Nanobody variants against a Bacteroidales HEPN domain-containing protein

The target was a HEPN domain-containing protein from Bacteroidales.

Target sequence, possibly a single domain of the protein: MANKRELKRSINYICSDLFAETVAASLYDKKASKENLEALLASILIIHDDFIRRVSYPEPGLAPKAYYKAIIEDFNKQVSEIIDHIQNL

Starting nanobody, numbered sequentially rather than by an antibody scheme: EVQLLESGGGEVQPGGSLRLSCAASGFYVGLYLMHWYRQAPGKQREWVSTIKTDGITEYAESVKGRFTISRDNAKNTLYLQMSSLRAEDTAVYYCARSRLVKRDSEVWGQGTLVTVKP

This is the structural model for those sequences.
């Protein structure tokens, strides 16, 4: 069974990869505006911290299975949006 | 440490079925693109199937309608249900994790042998 530690490790890894790929895209595509790049990098850091906090400190009142299912679905959606932004820099 | 461990391989007659498992540790399978590949003796490794983070599945033409990829997030395990097996399905089967942006496979299991005997 997957546990919180493995979920947090995956979130950490994925956010690090998104950050690194954003930096790499900026190096190979000189058209990207500095403001857009900085905003995307900041968004990745904010999303990273937010989801680590959500995993670490569950909201009271929700069944745990439903809570973590919602976190996973929301994280995957946010990651998909970030990937789209990376590809459109 | 990140690891993938395949199991469930064995000998089966043509038309038979097998279910392969891939136990993951060190990461959560529901957050990644997960794949099955296979390598027949003397051949290059070939892609078999993918399951995406949203649950959408894709298959190589040679296995469509016969193989089903799935995952169980609670058990952190990937599966390949194989049916209507043929001699050409004989191979070592590998599971793999790929990166989300570049999509190249970066983590591989050790493989499990499937033999379809005539």
């Amino acid at each position: 069974m997957a546990n919180k530690r493995e979920l947090k490790r995956s979130i950490n890894y994925i956010c690090s990869d998104l950050f690194a790929e954003t930096v790499a895209a900026s190096l190979y595509d000189k058209k990207a505006s500095k403001e857009n790049l900085e905003a995307l990098l900041a968004s990745i850091l904010i999303i990273h911290d937010d989801f680590i906090r959500r995993v670490s400190y569950p909201e009271p009142g929700l069944a745990p299975k439903a809570y973590y299912k919602a976190i996973i679905e929301d994280f995957n959606k946010q990651v998909s949006e970030i990937i789209d932004h990376i590809q459109n820099l | 440490e990140v690891q993938l461990l395949e199991s469930g391989g064995g000998e089966v007659q043509p038309g038979g079925s097998l279910r392969l498992s891939c136990a993951a540790s060190g990461f959560y399978v529901g957050l990644y693109l997960m794949h099955w590949y296979r390598q027949a003796p003397g051949k290059q490794r070939e892609w078999v199937s993918t399951i995406k983070t949203d649950g959408i599945t894709e298959y190589a033409e040679s296995v469509k309608g016969r193989f089903t990829i799935s995952r169980d997030n609670a058990k952190n395990t990937l599966y390949l249900q194989m049916s209507s097996l043929r001699a050409e399905d004989t191979a070592v089967y590998y599971c793999a994790r790929s990166r989300l942006v570049k999509r190249d496979s970066e983590v591989w299991g050790q493989g499990t042998l499937v033999t379809v005997k005539p």

All structures and outcomes here are computed predictions rather than measurements, and real binding may differ.

Variant 1. Following Tyr32 to Trp in CDR1, the nanobody was predicted to bind less tightly than the starting design. The tyrosine had packed against Ser10, Tyr13 and Ile14 on a target helix, whereas the tryptophan variant could not be placed on the target with confidence. The larger double ring may have been too bulky for that spot. The starting design remained the current lead.

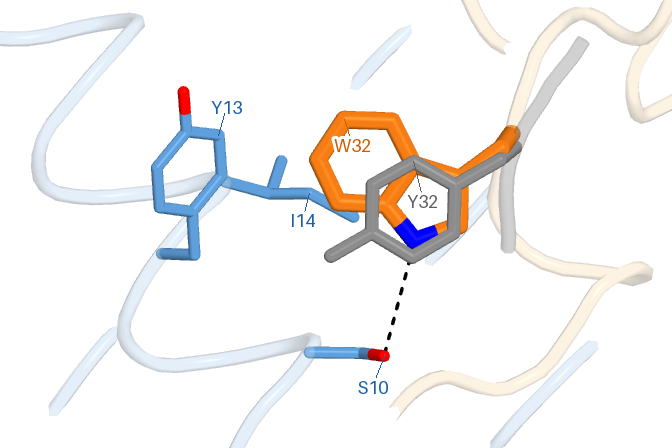
Tyr32 to Trp, with the old side chain in gray, the new one in orange, and target Ser10, Tyr13 and Ile14 in blue. Throughout, dashed lines are the polar contacts of just the one model drawn; the text counts only contacts that most of the models share.

Variant 2. With Thr53 to Val in CDR2, modelled binding was weaker than in the current lead. Thr53 had rested against target Asn76, and no reliable binding geometry emerged with valine. The two side chains are nearly the same shape, but valine has a methyl in place of the hydroxyl, which plausibly made it a poorer neighbor for a polar amide.

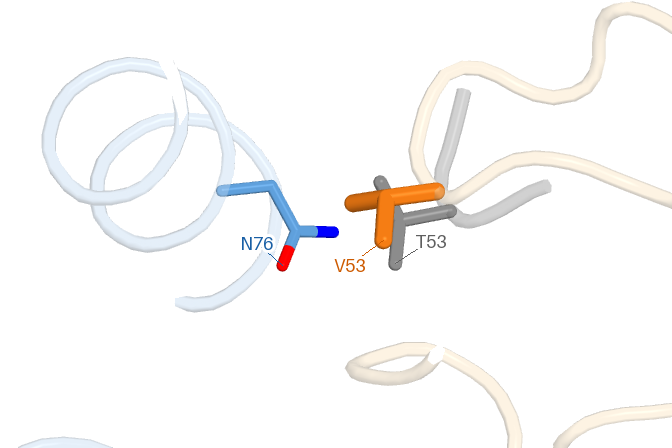
Thr53 to Val, shown with target Asn76.

Variant 3. Arg97 to Ile, at the base of CDR3, made for a worse predicted binder. The arginine had only grazed target Tyr13, and the variant's position on the target was uncertain. So slight a contact did not explain the loss, although a long, charged side chain here may have helped to support the loop.

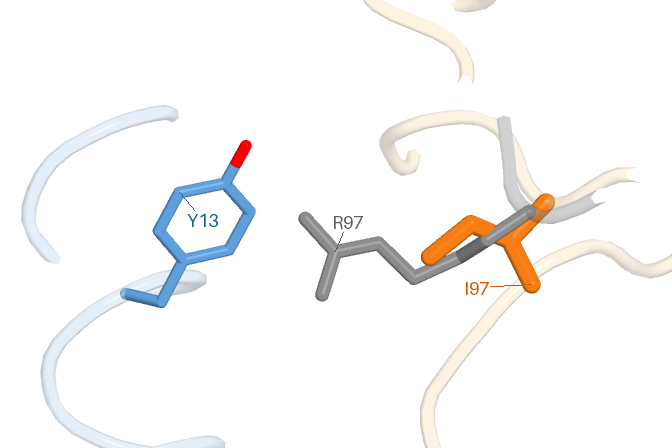
Arg97 to Ile, shown with target Tyr13.

Variant 4. Under Gly30 to Tyr in CDR1, binding was expected to be impaired. Gly30 had hydrogen-bonded to target Asn76 through its backbone, and the variant gave no trustworthy complex to compare. Having no side chain, glycine permits close approaches and unusual backbone angles, either of which a tyrosine could have disturbed.

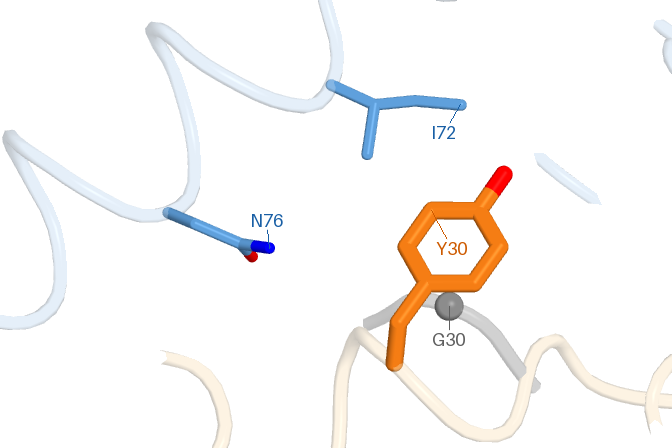
Gly30 to Tyr, shown with target Ile72 and Asn76.

Variant 5. After Tyr28 to Phe in CDR1, the nanobody was predicted to bind more tightly. The ring still packed against target Leu7 and Ile72, and the backbone kept its hydrogen bond to target Ser10. The contact with target Ala2 dropped out, as did the packing of binder Glu106 against target Tyr13, so added contacts did not account for the gain. A ring without a hydroxyl probably suited its hydrophobic neighbors better. This variant became the current lead.

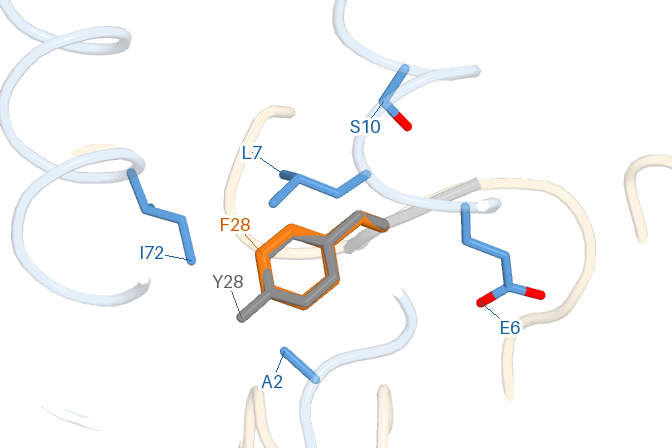
Tyr28 to Phe, shown with target Ala2, Glu6, Leu7, Ser10 and Ile72.

Variant 6. In the Leu31 to Phe variant, computed binding was about as strong as in the current lead. This CDR1 leucine had lain against target Leu7, Ser10, Ile14 and Phe75, and phenylalanine kept those partners while also reaching Ile11 and Ile72. Binder Asn73 gained a backbone-to-backbone hydrogen bond with target Ala2, but binder Tyr32 lost a hydrogen bond to target Ser10 and its packing against Ser10 and Tyr13. The gains and losses seemed to cancel, and Leu31 stayed.

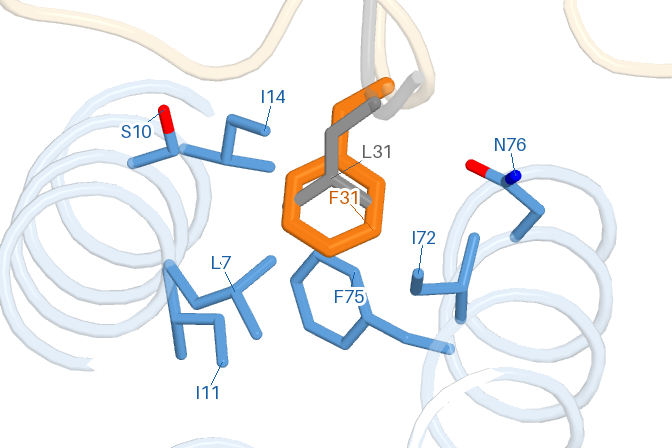
Leu31 to Phe, shown with target Leu7, Ser10, Ile11, Ile14, Ile72, Phe75 and Asn76.

Variant 7. Ser98 to Asn in CDR3 made for a far worse binder in the prediction. Serine had made no consistent contact with the target, and the asparagine variant had no dependable placement, so the contacts offered no explanation. One possibility was that the larger side chain distorted the adjoining stretch of the binder, where Arg99 formed salt bridges with target Asp17 and Glu21.

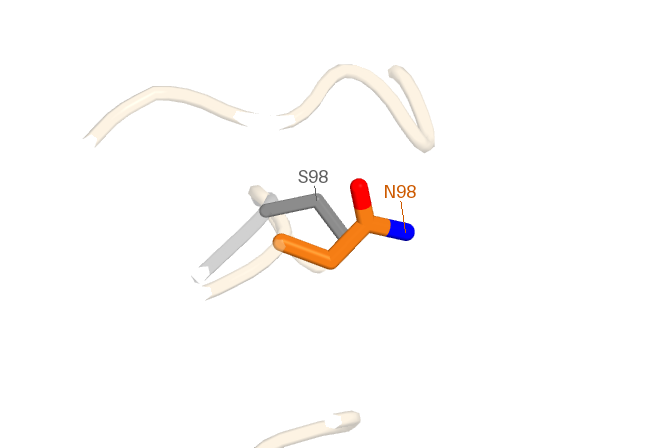
Ser98 to Asn, with no target residue close enough to be drawn.

Variant 8. With Phe28 to Leu in CDR1, predicted binding was impaired. Leucine kept the backbone hydrogen bond to target Ser10 and the contact with Leu7, but it touched Glu6 instead of Ile72. Nearby, binder Leu31 lost its packing against target Leu7, Ser10 and Ile14. Hydrophobicity alone was apparently not enough, and an aromatic ring may have been needed to span Leu7 and Ile72 and keep the loop seated. Phe28 was retained.

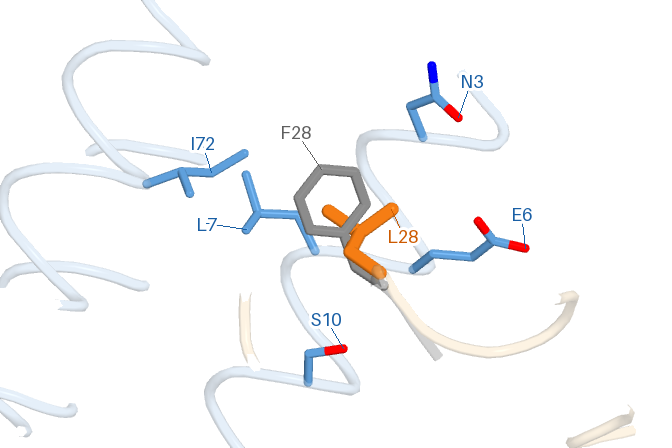
Phe28 to Leu, shown with target Asn3, Glu6, Leu7, Ser10 and Ile72.

Variant 9. Following Gly30 to Arg in CDR1, the nanobody was expected to bind much less tightly. Glycine's backbone had bonded to target Asn76, but with arginine the complex was too uncertain for contacts to be assigned. Arginine and tyrosine differ greatly in chemistry, so their shared result pointed toward a problem of space or backbone shape.

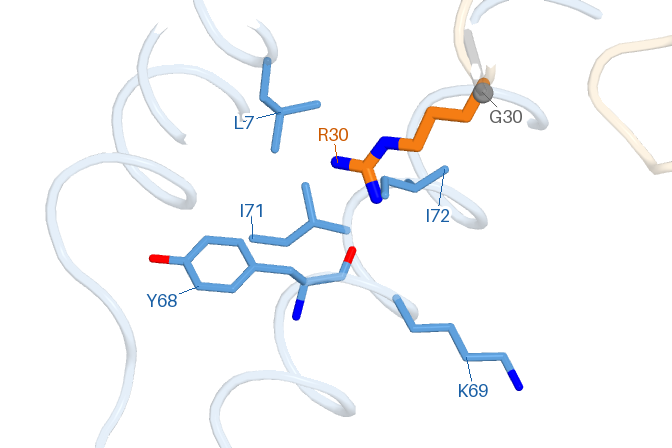
Gly30 to Arg, laid onto the earlier design's pose, with target Leu7, Tyr68, Lys69, Ile71 and Ile72.

Variant 10. In the Ser105 to Ile variant, modelled binding was stronger than in the current lead. Neither residue at this CDR3 position was in steady contact with the target, but the adjacent binder Glu106 regained its packing against target Tyr13. The benefit was therefore probably indirect, perhaps because the beta-branched isoleucine restricted the loop to a favorable shape. This variant, carrying Phe28 and Ile105, became the current lead.

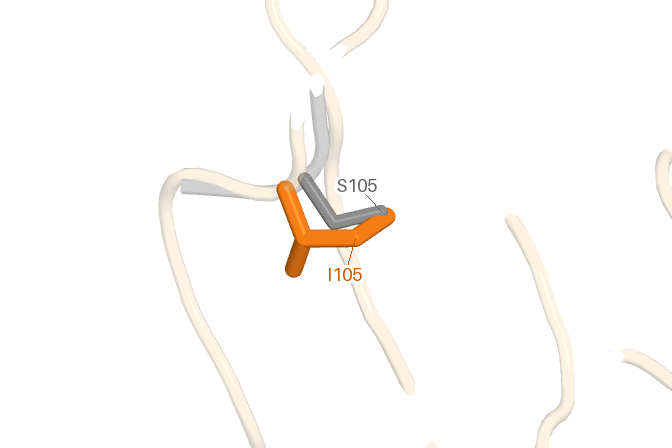
Ser105 to Ile, with no target residue near enough to be shown.

Variant 11. Arg97 to Ile, this time in the CDR3 of the updated lead, made for a far worse predicted binder. Arginine's glancing contact with target Tyr13 disappeared, and isoleucine formed no lasting contact of its own. The penalty again exceeded what that small change could explain, which was consistent with a role for Arg97 in organizing the nanobody itself.

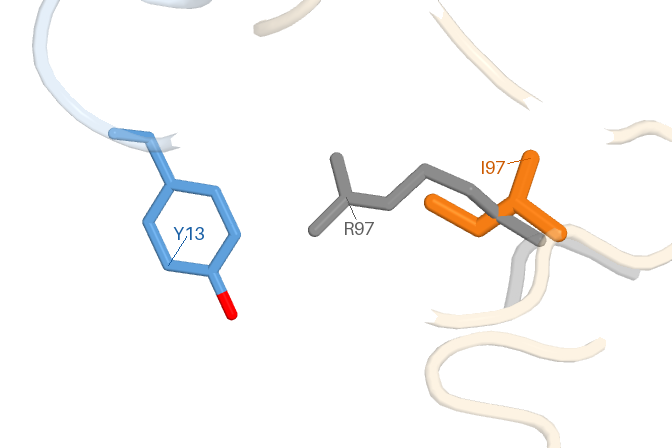
Arg97 to Ile, drawn alongside target Tyr13.

Variant 12. Under Arg103 to Pro in CDR3, computed binding was essentially preserved. Neither side chain engaged the target in a sustained way. Binder Lys102 stopped packing against target Glu21 while binder Arg99 began to, which looked like an even trade. The loop seemed to tolerate both the lost charge and proline's rigidity, but with no clear gain the substitution was not carried forward.

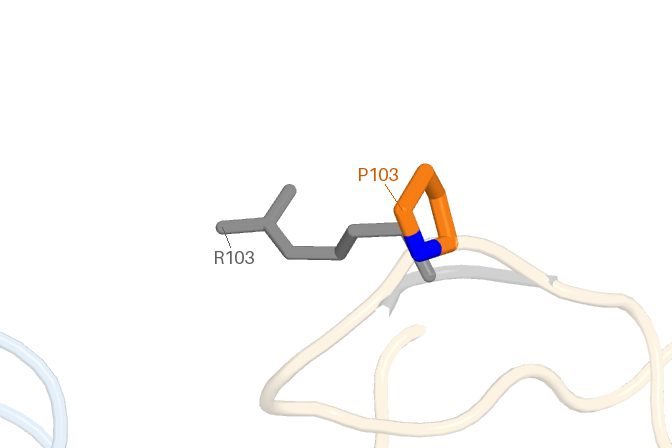
Arg103 to Pro, with no target residue close enough to appear.

Variant 13. After Gly30 to Tyr was repeated on the current lead, the nanobody was predicted to bind far less tightly. The backbone hydrogen bond to target Asn76 survived, and the new ring packed against target Ile72. However, binder Phe28 lost its own contact with Ile72 and its backbone hydrogen bond to target Ser10, picking up target Glu6 instead. Binder Gly26 also lost its backbone hydrogen bond to Glu6. The tyrosine appeared to win its contact by crowding out Phe28 and unseating that part of CDR1.

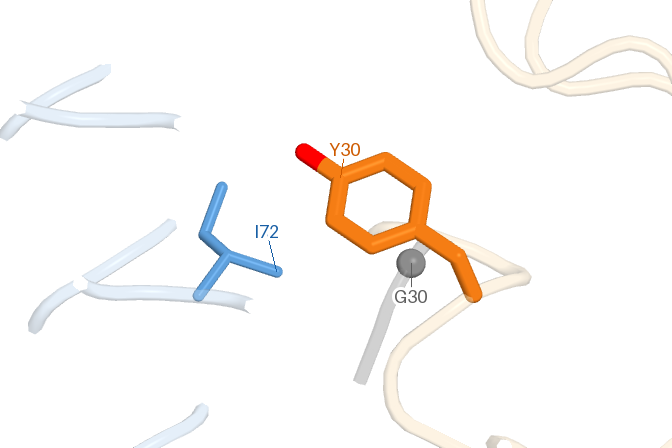
Gly30 to Tyr, drawn alongside target Ile72.

Variant 14. With Arg97 to Met in CDR3, expected binding was weaker than in the current lead. Methionine did not maintain arginine's light touch on target Tyr13, and binder Glu106 lost its packing against that same tyrosine. Since a flexible, unbranched replacement also fell short, isoleucine's branching was unlikely to be the whole problem. Arginine's charged tip may have been what held this region in place.

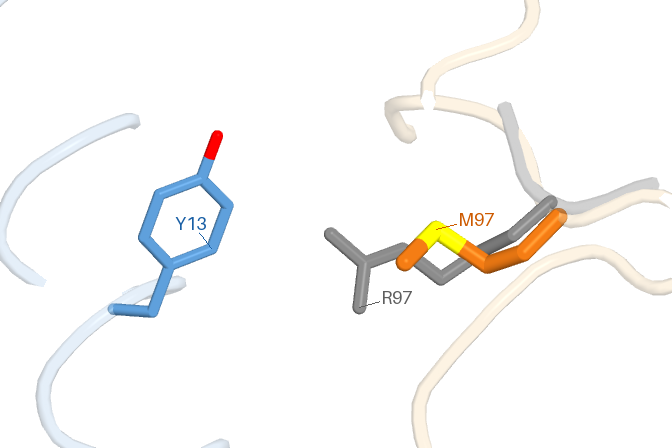
Arg97 to Met, shown with target Tyr13.

Variant 15. Tyr32 to His in CDR1 made for a far better predicted binder. In the current lead, tyrosine had packed against target Ser10, Tyr13 and Ile14. Histidine gave up Tyr13, kept Ser10 and Ile14, and made a hydrogen bond to Ser10. Together with the tryptophan result, this suggested that a compact, polar ring fitted this part of the helix more comfortably than a larger one. His32 joined Phe28 and Ile105 in the current lead.

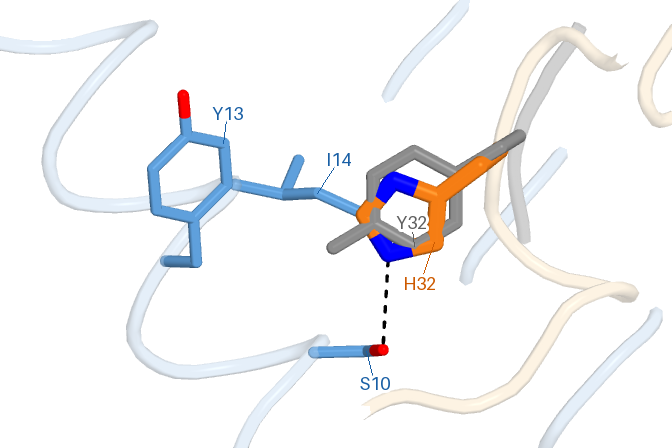
Tyr32 to His, shown with target Ser10, Tyr13 and Ile14.

Variant 16. Under Leu31 to Asn in CDR1, modelled binding was severely impaired. In the current lead, leucine sat against target Leu7, Ser10, Ile72 and Phe75. Asparagine kept Ser10 and Phe75 and added a hydrogen bond to target Asn76, but it lost Leu7 and Ile72. That bond probably could not repay the cost of putting an amide among nonpolar side chains, a setting in which phenylalanine had been tolerated. Leu31 was kept.

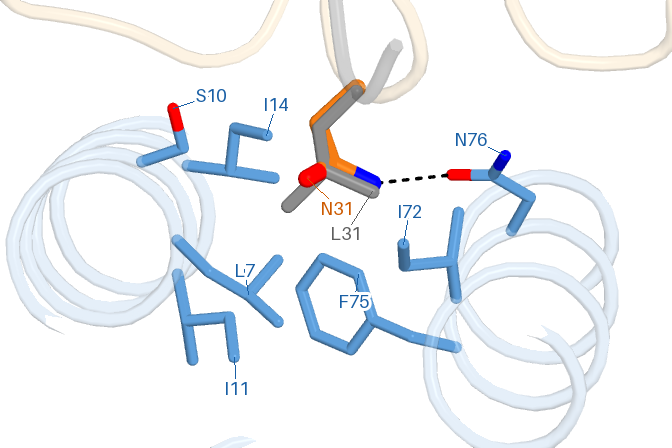
Leu31 to Asn, shown with target Leu7, Ser10, Ile11, Ile14, Ile72, Phe75 and Asn76.

Variant 17. Following His32 to Val in CDR1, the nanobody was expected to bind much less tightly. Both the hydrogen bond and the packing with target Ser10 vanished, and valine only brushed target Ile14. Smaller size alone was thus unlikely to explain histidine's advantage. The position seemed to need enough reach to meet the helix, ideally with a polar atom for Ser10, and His32 stayed.

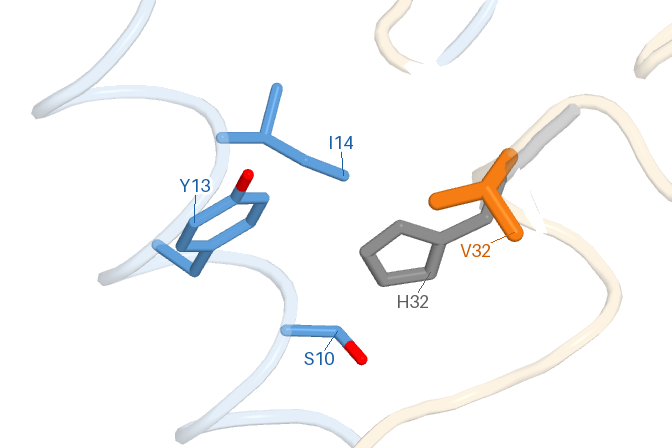
His32 to Val, shown with target Ser10, Tyr13 and Ile14.

The best design overall was variant 15, which combined Tyr28 to Phe, Tyr32 to His and Ser105 to Ile. It was predicted to bind far better than the starting nanobody, and its interface was modelled with confidence.

Final sequence: EVQLLESGGGEVQPGGSLRLSCAASGFFVGLHLMHWYRQAPGKQREWVSTIKTDGITEYAESVKGRFTISRDNAKNTLYLQMSSLRAEDTAVYYCARSRLVKRDIEVWGQGTLVTVKP

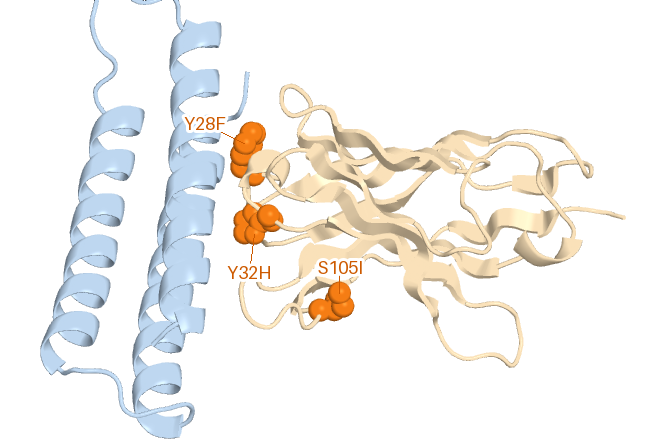
The final complex, with the target in pale blue, the binder in pale orange, and the side chains that differ from the start as orange spheres.

Against this target, the predictions favored a CDR1 fitted closely to the helical surface formed by target Leu7, Ser10, Ile14, Ile72 and Phe75. On the binder, that meant a nonpolar aromatic ring at position 28, a hydrophobic leucine or phenylalanine at 31, and a compact, hydrogen-bonding histidine at 32. The backbones of binder Gly26, Phe28 and Gly30 bonded to target Glu6, Ser10 and Asn76, respectively, and the nanobody's own framework Asn76 also bonded to target Glu6. In CDR2, threonine was preferred over valine at 53.

CDR3 supplied charge pairing and further packing, although its main contact residues were not varied. Binder Arg99 paired with target Asp17 and Glu21, Leu100 lay against target Ile14, Val101 against target Glu21 and Ile86, Lys102 against target Glu21, and Glu106 hydrogen-bonded to target Tyr13. The predictions also favored binder Arg97, Ser98 and Ile105, despite their having little or no direct contact. They disfavored bulky side chains at binder position 30, leucine at 28, asparagine at 31 or 98, tryptophan or valine at 32, and hydrophobic replacements for Arg97.